# Fitting an antibody to the enteropeptidase CUB domain

A phenylalanine lies exposed on a strand of the human enteropeptidase CUB domain, among hydrophobic neighbours and beside an acidic loop. This is the site for our antibody Fv. All structures here are computed, so every effect on binding is a prediction rather than a measurement.

Target sequence: CGGPFELWEPNTTFSSTNFPNSYPNLAFCVWILNAQKGKNIQLHFQEFDLENINDVVEIRDGEEADSLLLAVYTGPGPVKDVFSTTNRMTVLLITNDVLARGGFKANFTTG

Starting antibody: VH: QVQLVQSGAEVKKPGASVKVSCKAFGYTFTKTYMHWVRQAPGQGLEWVGWIFPFDGNTRYAQKFQGRVTMTRDTSISTAYMELSRLRSDDTAVYYCARARGFTGSRLGSWGQGTMVTVSS VL: DIQMTQSPSSVSASVGDRVTIACQASQYISNKFNWYQQRPGKAPQLLIYKISNLQSGVPSRFSGSGSGTDFTLTINSLQPEDFATYYCQQDDDGILTFGGGTKLEIK

This is the structural model for those sequences.
Amino acid sequence: CGGPFELWEPNTTFSSTNFPNSYPNLAFCVWILNAQKGKNIQLHFQEFDLENINDVVEIRDGEEADSLLLAVYTGPGPVKDVFSTTNRMTVLLITNDVLARGGFKANFTTG
Amino acid sequence: QVQLVQSGAEVKKPGASVKVSCKAFGYTFTKTYMHWVRQAPGQGLEWVGWIFPFDGNTRYAQKFQGRVTMTRDTSISTAYMELSRLRSDDTAVYYCARARGFTGSRLGSWGQGTMVTVSS
Amino acid sequence: DIQMTQSPSSVSASVGDRVTIACQASQYISNKFNWYQQRPGKAPQLLIYKISNLQSGVPSRFSGSGSGTDFTLTINSLQPEDFATYYCQQDDDGILTFGGGTKLEIK
Repeated sequence: CGGPFELWEPNTTFSSTNFPNSYPNLAFCVWILNAQKGKNIQLHFQEFDLENINDVVEIRDGEEADSLLLAVYTGPGPVKDVFSTTNRMTVLLITNDVLARGGFKANFTTG
Repeated sequence: QVQLVQSGAEVKKPGASVKVSCKAFGYTFTKTYMHWVRQAPGQGLEWVGWIFPFDGNTRYAQKFQGRVTMTRDTSISTAYMELSRLRSDDTAVYYCARARGFTGSRLGSWGQGTMVTVSS
Repeated sequence: DIQMTQSPSSVSASVGDRVTIACQASQYISNKFNWYQQRPGKAPQLLIYKISNLQSGVPSRFSGSGSGTDFTLTINSLQPEDFATYYCQQDDDGILTFGGGTKLEIK
């Protein structure tokens, strides 16, 4: 995937690999969203289309591998916004070895 | 809560191989890098390499390229490091260490270490 | 590979002292720079990551700073449990190297 990607600027748009074309099979892709200390992160998916069940987007409240799991999304969208309680949020795309879909396009804001 | 439990001490002769295991508890084994770091008696830390258990991808320090093989068994959450053609200067404590973040560079959880002694 | 040179190799100090440990990289490195503490007979423990961030549970008397090729670990008001060996570590595109270590001894 060329990552992990660290994103710092609010209102930054990011997408799955090859968006709007199919994301790769057997992928483990990481985006770390960063806000100023004391601010929270709101993640919004503009587009979302994953292969159901076997391909997931995980969203975690922090930059640690053990950070609280906020949401796990799969299948076709739309999906709900996700809010962090910390100034870090991790978005993971984890895909299996079969058929992919168009993936996702997202942006985040801070407050 | 995260715990890494390594196999017991080994005594080997020069030219032999050793395989050290590292069983992971308390986290999802496939989602973080597992590193191997060794320490010869009275010496500093030396990075041997990493494995990413999700896909089995590895990276080795150049010094060990061609002699080390890192593998994993995701069904039992266990990583392995095999070092071949052992020599006396391979005598060391071998640690496994889990990356704490997704970037793979912060070694936040360490096993207890496995002493490997190579002597004639 | 990037070489990491720590100085001094050892230092003697008393409880309550302030100690600074230096680490120099052979070339510019990113913010993927960490410090570890190793007490005798124990595995290393992460102290500081990304140059200056304290790992959870690490006392505030520890601090890290630096950029480019020059980095420091500072311990204010040494405590008995701080007598250990300290290692710096960098990550260059998935290739890690450690400094040679600095042994902090009771005076």

Numbering runs sequentially along each chain. That phenylalanine, target F28, initially meets heavy-chain K31, F52, F54 and F102, while heavy-chain R98, R100 and R106 pair with the target's acidic loop, E63 to D66.

## Around the exposed phenylalanine

Heavy-chain Y27 in CDR-H1 grazes target D66, and heavy-chain F102 in CDR-H3 nestles among target F28, V30, L92 and the acidic loop. Are Y27H and F102Y a good idea for binding?

Neither good nor bad: predicted binding holds steady, and the start remains the running best. The histidine makes no lasting contact, while the tyrosine keeps most of the packing and hydrogen-bonds to the backbone of target A65. The pocket seems to tolerate a hydroxyl.

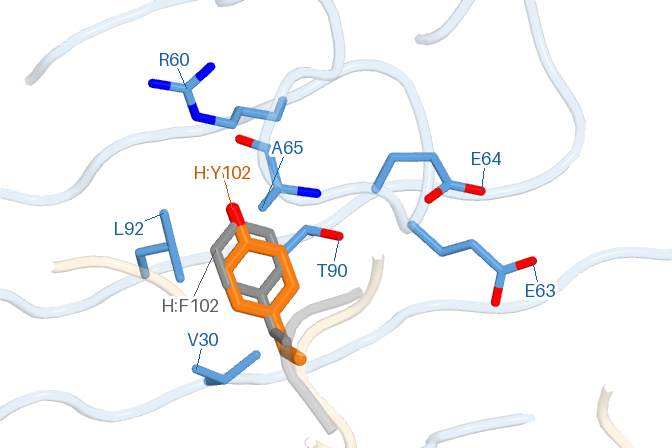
Heavy-chain F102Y near target V30, A65 and L92, with the old side chain gray, the new one orange and target residues blue. These views use one predicted model apiece and draw its polar contacts as dashes; a bond that most other predictions lack is treated as absent in the text.

Heavy-chain T32 skims target A65, heavy-chain F52 rests on target F28, and light-chain framework residue Y49 brushes target E63 and E64. What do heavy-chain T32R and F52V with light-chain Y49R do to complex formation?

It is predicted to be strongly disfavoured, and the edits are dropped. No reliable bound arrangement emerges, so contacts cannot explain the loss.

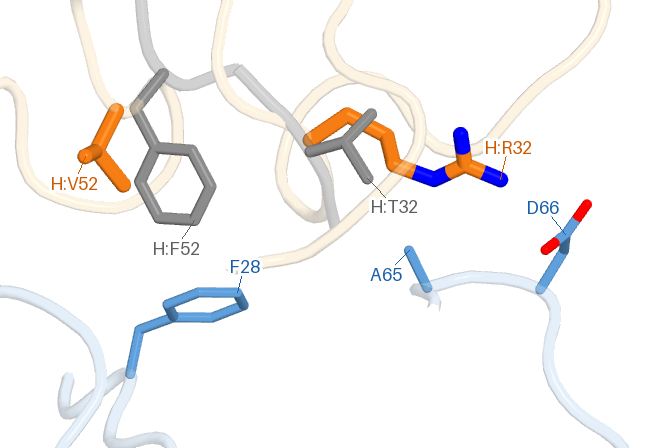
Heavy-chain T32R and F52V with target F28, A65 and D66.

Light-chain K32 in CDR-L1 and I95 in CDR-L3 have no consistent partner on the target. Do K32Y and I95P strengthen the antibody's hold?

No, modelled binding stays roughly level, and neither is kept. The tyrosine hydrogen-bonds to target E6, but light-chain K50 loses its salt bridge to that residue, perhaps an even trade. The proline stays unengaged.

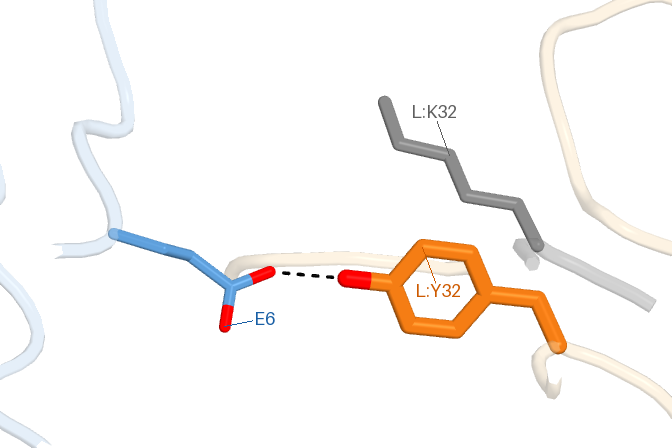
Light-chain K32Y with target E6.

Heavy-chain F52 in CDR-H2 leans on target F28, and heavy-chain R106 in CDR-H3 forms a salt bridge with target E64. Is combining F52L and R106N a good move or a bad one?

A bad one: predicted binding drops, so the running best stands. Leucine still reaches target F28, but asparagine loses the bridge, and heavy-chain F102 slips off target F28 and V30. Either edit could be responsible.

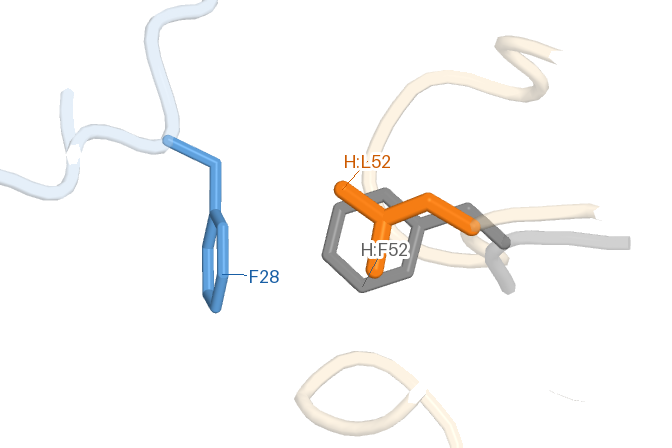
Heavy-chain F52L with target F28.

Heavy-chain F54 in CDR-H2 covers target L26, A27, F28 and I94, while heavy-chain Y27 just reaches target D66. How does the complex fare with Y27N and F54W?

Its formation is predicted to be disfavoured, and both edits are discarded. Tryptophan keeps the packing and hydrogen-bonds to the backbone of target L26. Asparagine makes no stable contact, and target D66 switches from heavy-chain R98 to R100. These shifts offer no clear explanation.

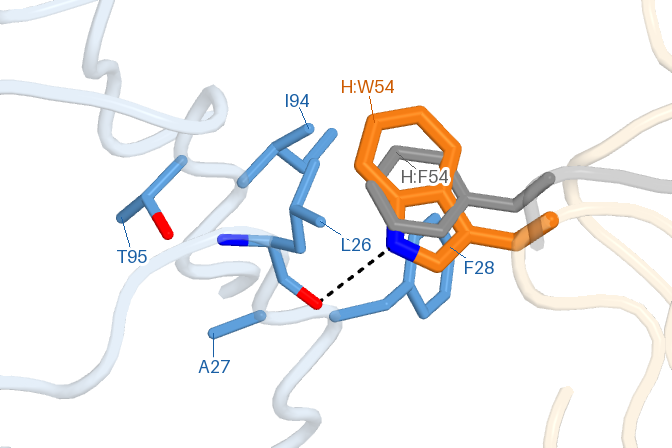
Heavy-chain F54W with target L26, A27, F28 and I94.

## CDR-H1 and the strand surface

Heavy-chain K31 touches target F28 and forms a salt bridge with E58, close to the target's positive R60. Light-chain I29 has no regular target contact. Do heavy-chain K31Y and light-chain I29F tighten the grip?

Yes, predicted binding strengthens, and this candidate becomes the running best. Tyrosine lies across target F28, E58, L92 and I94 and hydrogen-bonds to E58. Broader packing and relief from charge repulsion plausibly help, although light-chain F29, still out of contact, could contribute indirectly.

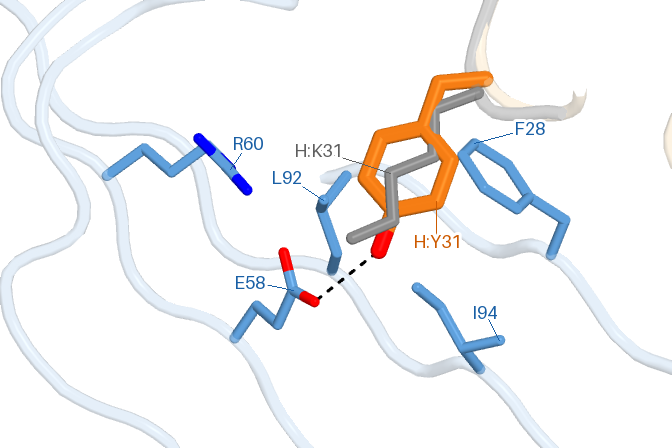
Heavy-chain K31Y with target F28, E58, R60, L92 and I94.

Heavy-chain T30 brushes target F28, heavy-chain Y31 now spans the strand surface, and heavy-chain F102 fills the pocket by target V30. Are T30V, Y31H and F102H a good idea?

No, computed binding falls, and the candidate is set aside. Valine only grazes target F28, and heavy-chain H31 retains that partner alone. Heavy-chain H102 gains target P4 but loses E64 and T90. The smaller, more polar rings probably cover this surface less well.

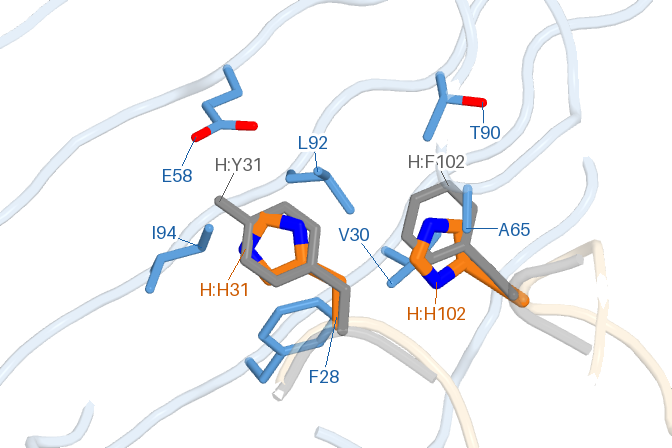
Heavy-chain F102H and Y31H with target F28, V30, E58 and L92.

Heavy-chain Y31 covers target F28, E58, L92 and I94, and heavy-chain R98 pairs with target D66. What would you expect of complex formation after Y31M and R98N?

It is predicted to be heavily disfavoured, so neither edit stays. Methionine touches only target F28, asparagine gives up target D66, and heavy-chain R100 swings from target E64 to D66. Lost packing and disturbed charge pairing may add up.

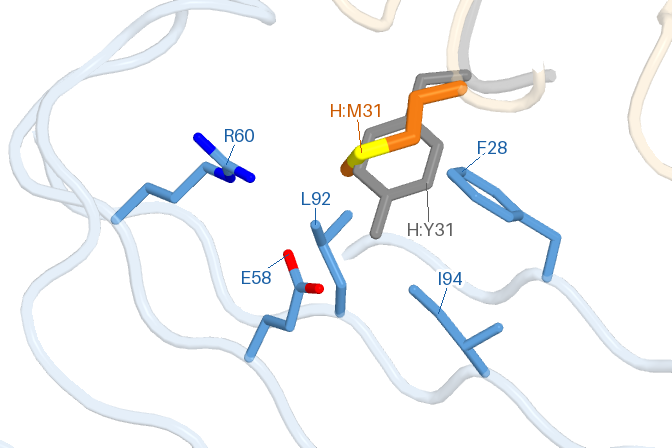
Heavy-chain Y31M with target F28, E58, L92 and I94.

Heavy-chain F54 sits over target L26 to F28 and I94. Heavy-chain R100 pairs with target E64 and shares a backbone hydrogen bond with target A65, while heavy-chain G101 skims that loop. Do F54L, R100K and G101R strengthen the hold?

No, modelled binding is far weaker, and all are dropped. Lysine preserves its predecessor's contacts, and the new arginine pairs with target E6 and E63, but leucine reaches only target F28. Heavy-chain R106 also moves from target E64 to E63. Added salt bridges apparently cannot offset the lost packing or a disturbed loop.

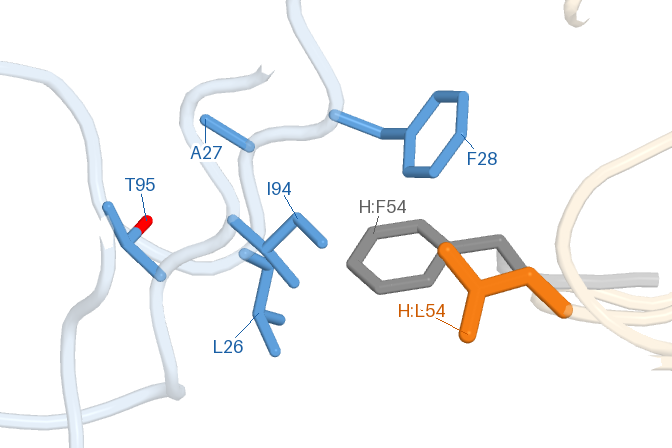
Heavy-chain F54L with target L26, A27, F28 and I94.

Heavy-chain Y31 and F54 both press against target F28 and I94, and heavy-chain R100 holds target E64. Would Y31D, F54R and R100F help or hurt?

They hurt predicted binding badly, leaving the running best unchanged. The complex has no dependable structure to inspect, though placing charges against a hydrophobic patch while removing a salt bridge is a plausible cause.

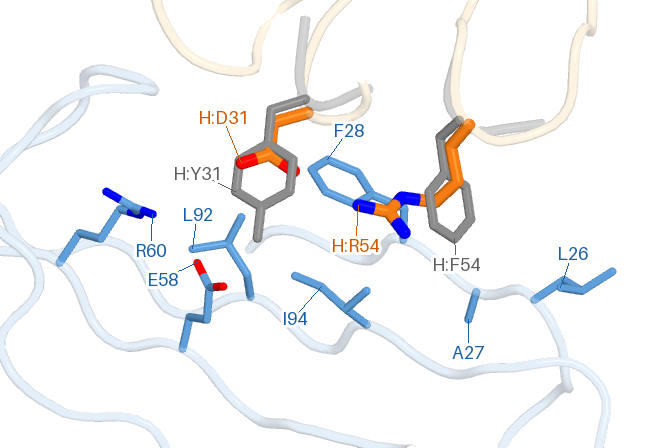
Heavy-chain Y31D and F54R with target F28, E58 and I94.

## From the strands to the acidic loop

Heavy-chain Y31 hydrogen-bonds to target E58, and heavy-chain R106 pairs with target E64. How do Y31F and R106N affect complex formation?

It is predicted to be disfavoured, and the edits are not kept. Phenylalanine preserves the ring's packing without the hydrogen bond. Asparagine lets go of target E64, and heavy-chain R98 loses target D66. Any of these polar losses might matter.

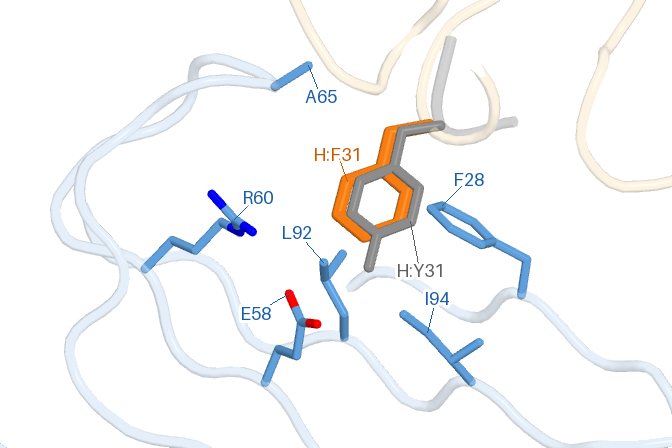
Heavy-chain Y31F with target F28, E58, L92 and I94.

Heavy-chain Y31 still has its bond to target E58, whereas light-chain S30 has no settled partner. Does heavy-chain Y31F with light-chain S30N improve the hold?

No, predicted binding stays about where it was, as does the running best. The ring packs as before, and the asparagine remains unengaged. This suggests that the hydroxyl is dispensable and that heavy-chain R106N drives the previous candidate's loss.

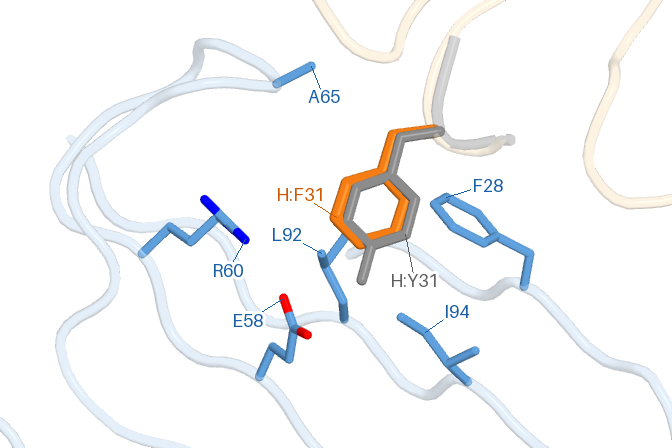
Heavy-chain Y31F beside target F28, E58 and R60.

Heavy-chain G101 lightly touches target E63 to A65, heavy-chain R106 bridges to target E64, and light-chain S30 lacks a firm contact. Are heavy-chain G101S and R106Y with light-chain S30N a good idea?

Yes, predicted affinity rises, and all three enter the running best. Tyrosine both lies against target E64 and hydrogen-bonds to it, which may more than replace the salt bridge. Serine still only skims the loop but could stiffen CDR-H3, and the asparagine stays out of contact. No edit can claim sole credit.

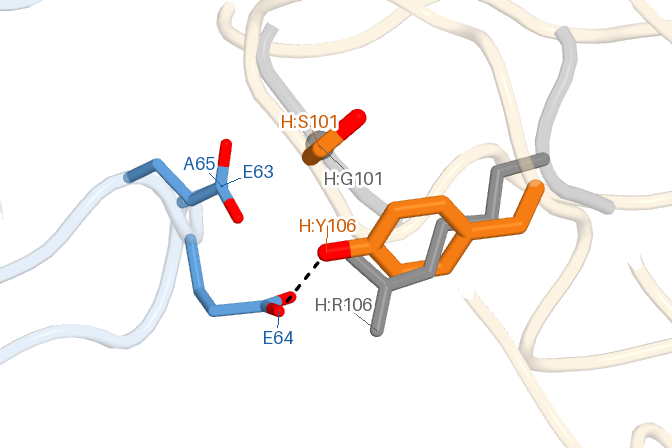
Heavy-chain R106Y and G101S with target E63, E64 and A65.

Heavy-chain T32 now rests against target A65, while light-chain I51 in CDR-L2 makes no lasting contact. What happens to complex formation with heavy-chain T32S and light-chain I51V?

It is predicted to be slightly favoured, and both are carried forward. Serine touches target A65 more lightly, and valine gains no partner, so the contacts do not explain this small gain.

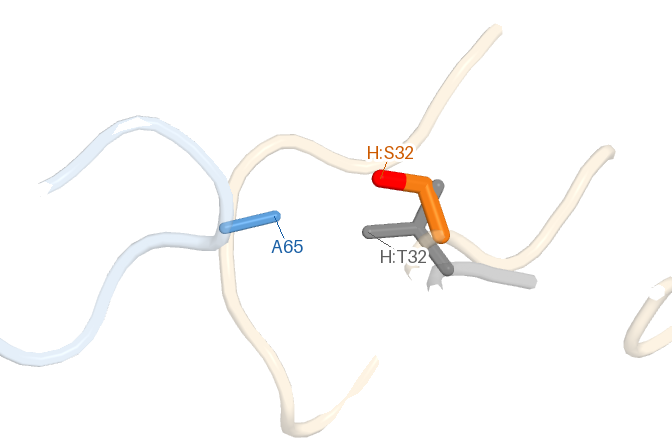
Heavy-chain T32S with target A65.

## CDR-H3 and its neighbours

Heavy-chain Y31 spans target F28, E58, L92 and I94, and heavy-chain F102 fills its pocket, sharing a backbone hydrogen bond with target E63. Do Y31M and F102H strengthen binding?

No, it is predicted to weaken sharply, and the running best stands. Methionine again keeps only target F28. Histidine bonds to the backbone of target E64 but loses F28, R60 and E63. Reduced coverage at both positions is the likely cost.

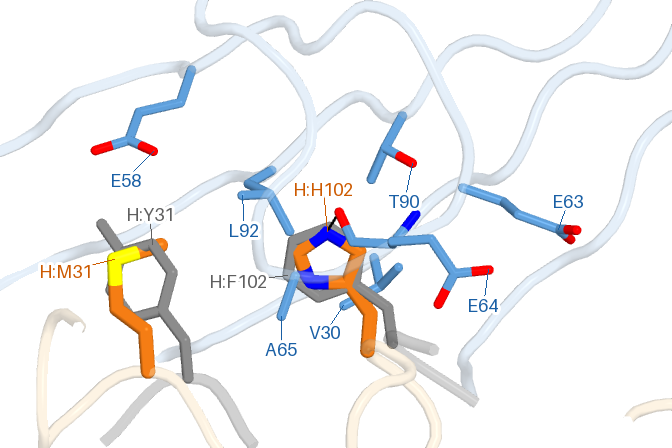
Heavy-chain F102H and Y31M with target V30, E58, E64 and L92.

Heavy-chain F54 covers the patch around target L26 and I94, and heavy-chain R100 lies along target E64 in a salt bridge. Are F54V and R100H a good bet or a poor one?

A poor one: computed binding falls steeply, and both are discarded. Valine reaches only target F28, and histidine keeps just the backbone bond to target A65. Heavy-chain F102 and Y106 also lose some packing, suggesting that the shorter side chains loosen their surroundings.

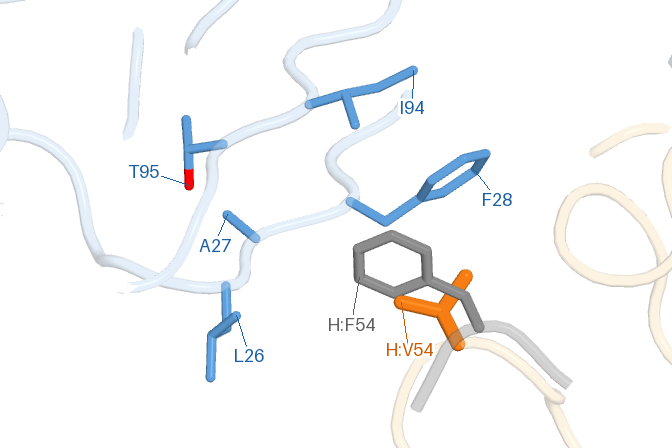
Heavy-chain F54V with target L26, A27, F28 and I94.

Heavy-chain R100 pairs with target E64, heavy-chain F102 occupies the pocket, and light-chain K50 pairs with target E63 near the target's positive R88. How does the complex respond to heavy-chain R100Y and F102W with light-chain K50N?

Its formation is predicted to be about unchanged, so none is adopted. Tyrosine keeps the packing against target E64 and the backbone bond, tryptophan reaches target I32 and hydrogen-bonds to T90, and asparagine hydrogen-bonds to target E63. These contacts, with less repulsion, may balance the lost salt bridges.

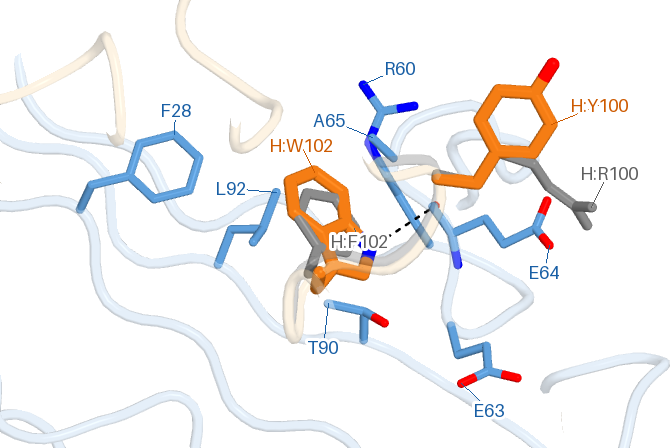
Heavy-chain F102W and R100Y with target E63, E64, A65 and T90.

Heavy-chain Y31 covers the strands around target F28, heavy-chain Y106 holds target E64, and light-chain N30 has no stable partner. Do heavy-chain Y31K and Y106R with light-chain N30S, all restoring starting residues, strengthen the hold?

No, predicted binding weakens, and the reversions are dropped. Salt bridges to target E58 and E64 return, but lysine abandons target L92 and I94 and again sits near R60. Heavy-chain F102 also loses target E63. The tyrosines, taken together, seem to suit this site better.

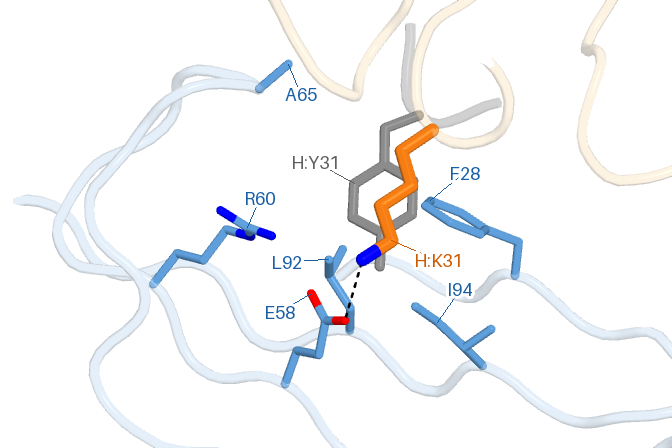
Heavy-chain Y31K with target F28, E58, R60, L92 and I94.

## The whole interface

The best design overall carries heavy-chain K31Y, T32S, G101S and R106Y with light-chain I29F, S30N and I51V. It is predicted to bind far better than the start, and its interface is modelled with confidence.

Final antibody: VH: QVQLVQSGAEVKKPGASVKVSCKAFGYTFTYSYMHWVRQAPGQGLEWVGWIFPFDGNTRYAQKFQGRVTMTRDTSISTAYMELSRLRSDDTAVYYCARARSFTGSYLGSWGQGTMVTVSS VL: DIQMTQSPSSVSASVGDRVTIACQASQYFNNKFNWYQQRPGKAPQLLIYKVSNLQSGVPSRFSGSGSGTDFTLTINSLQPEDFATYYCQQDDDGILTFGGGTKLEIK

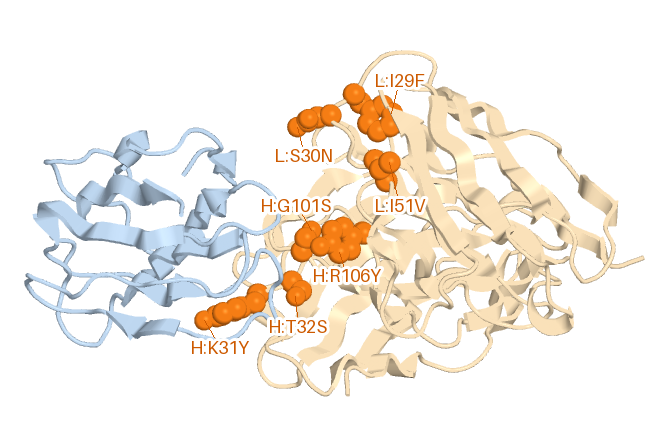
The final complex, with the target pale blue, the antibody pale orange and side chains that differ from the start as orange spheres.

The predictions favour aromatic rings around target F28. Heavy-chain position 31 suits tyrosine or phenylalanine, both of which reach target L92 and I94. Heavy-chain position 102 accepts phenylalanine, tyrosine or tryptophan in the combinations tried. Heavy-chain positions 52 and 54 fare best as phenylalanine, though their replacements always come with other edits.

At the acidic loop, the favoured arrangement has heavy-chain R98 facing target D66, heavy-chain R100 and Y106 against target E64, and light-chain K50 at target E63, with small residues at heavy-chain positions 32 and 101. Positive charge is only one option here, since a tyrosine lying against target E64 also appears to serve.

The predictions argue against smaller or charged replacements for the rings around target F28, and against asparagines at heavy-chain positions 98 and 106 that fall short of the acidic loop. Above all, they discourage giving up broad packing to gain a salt bridge.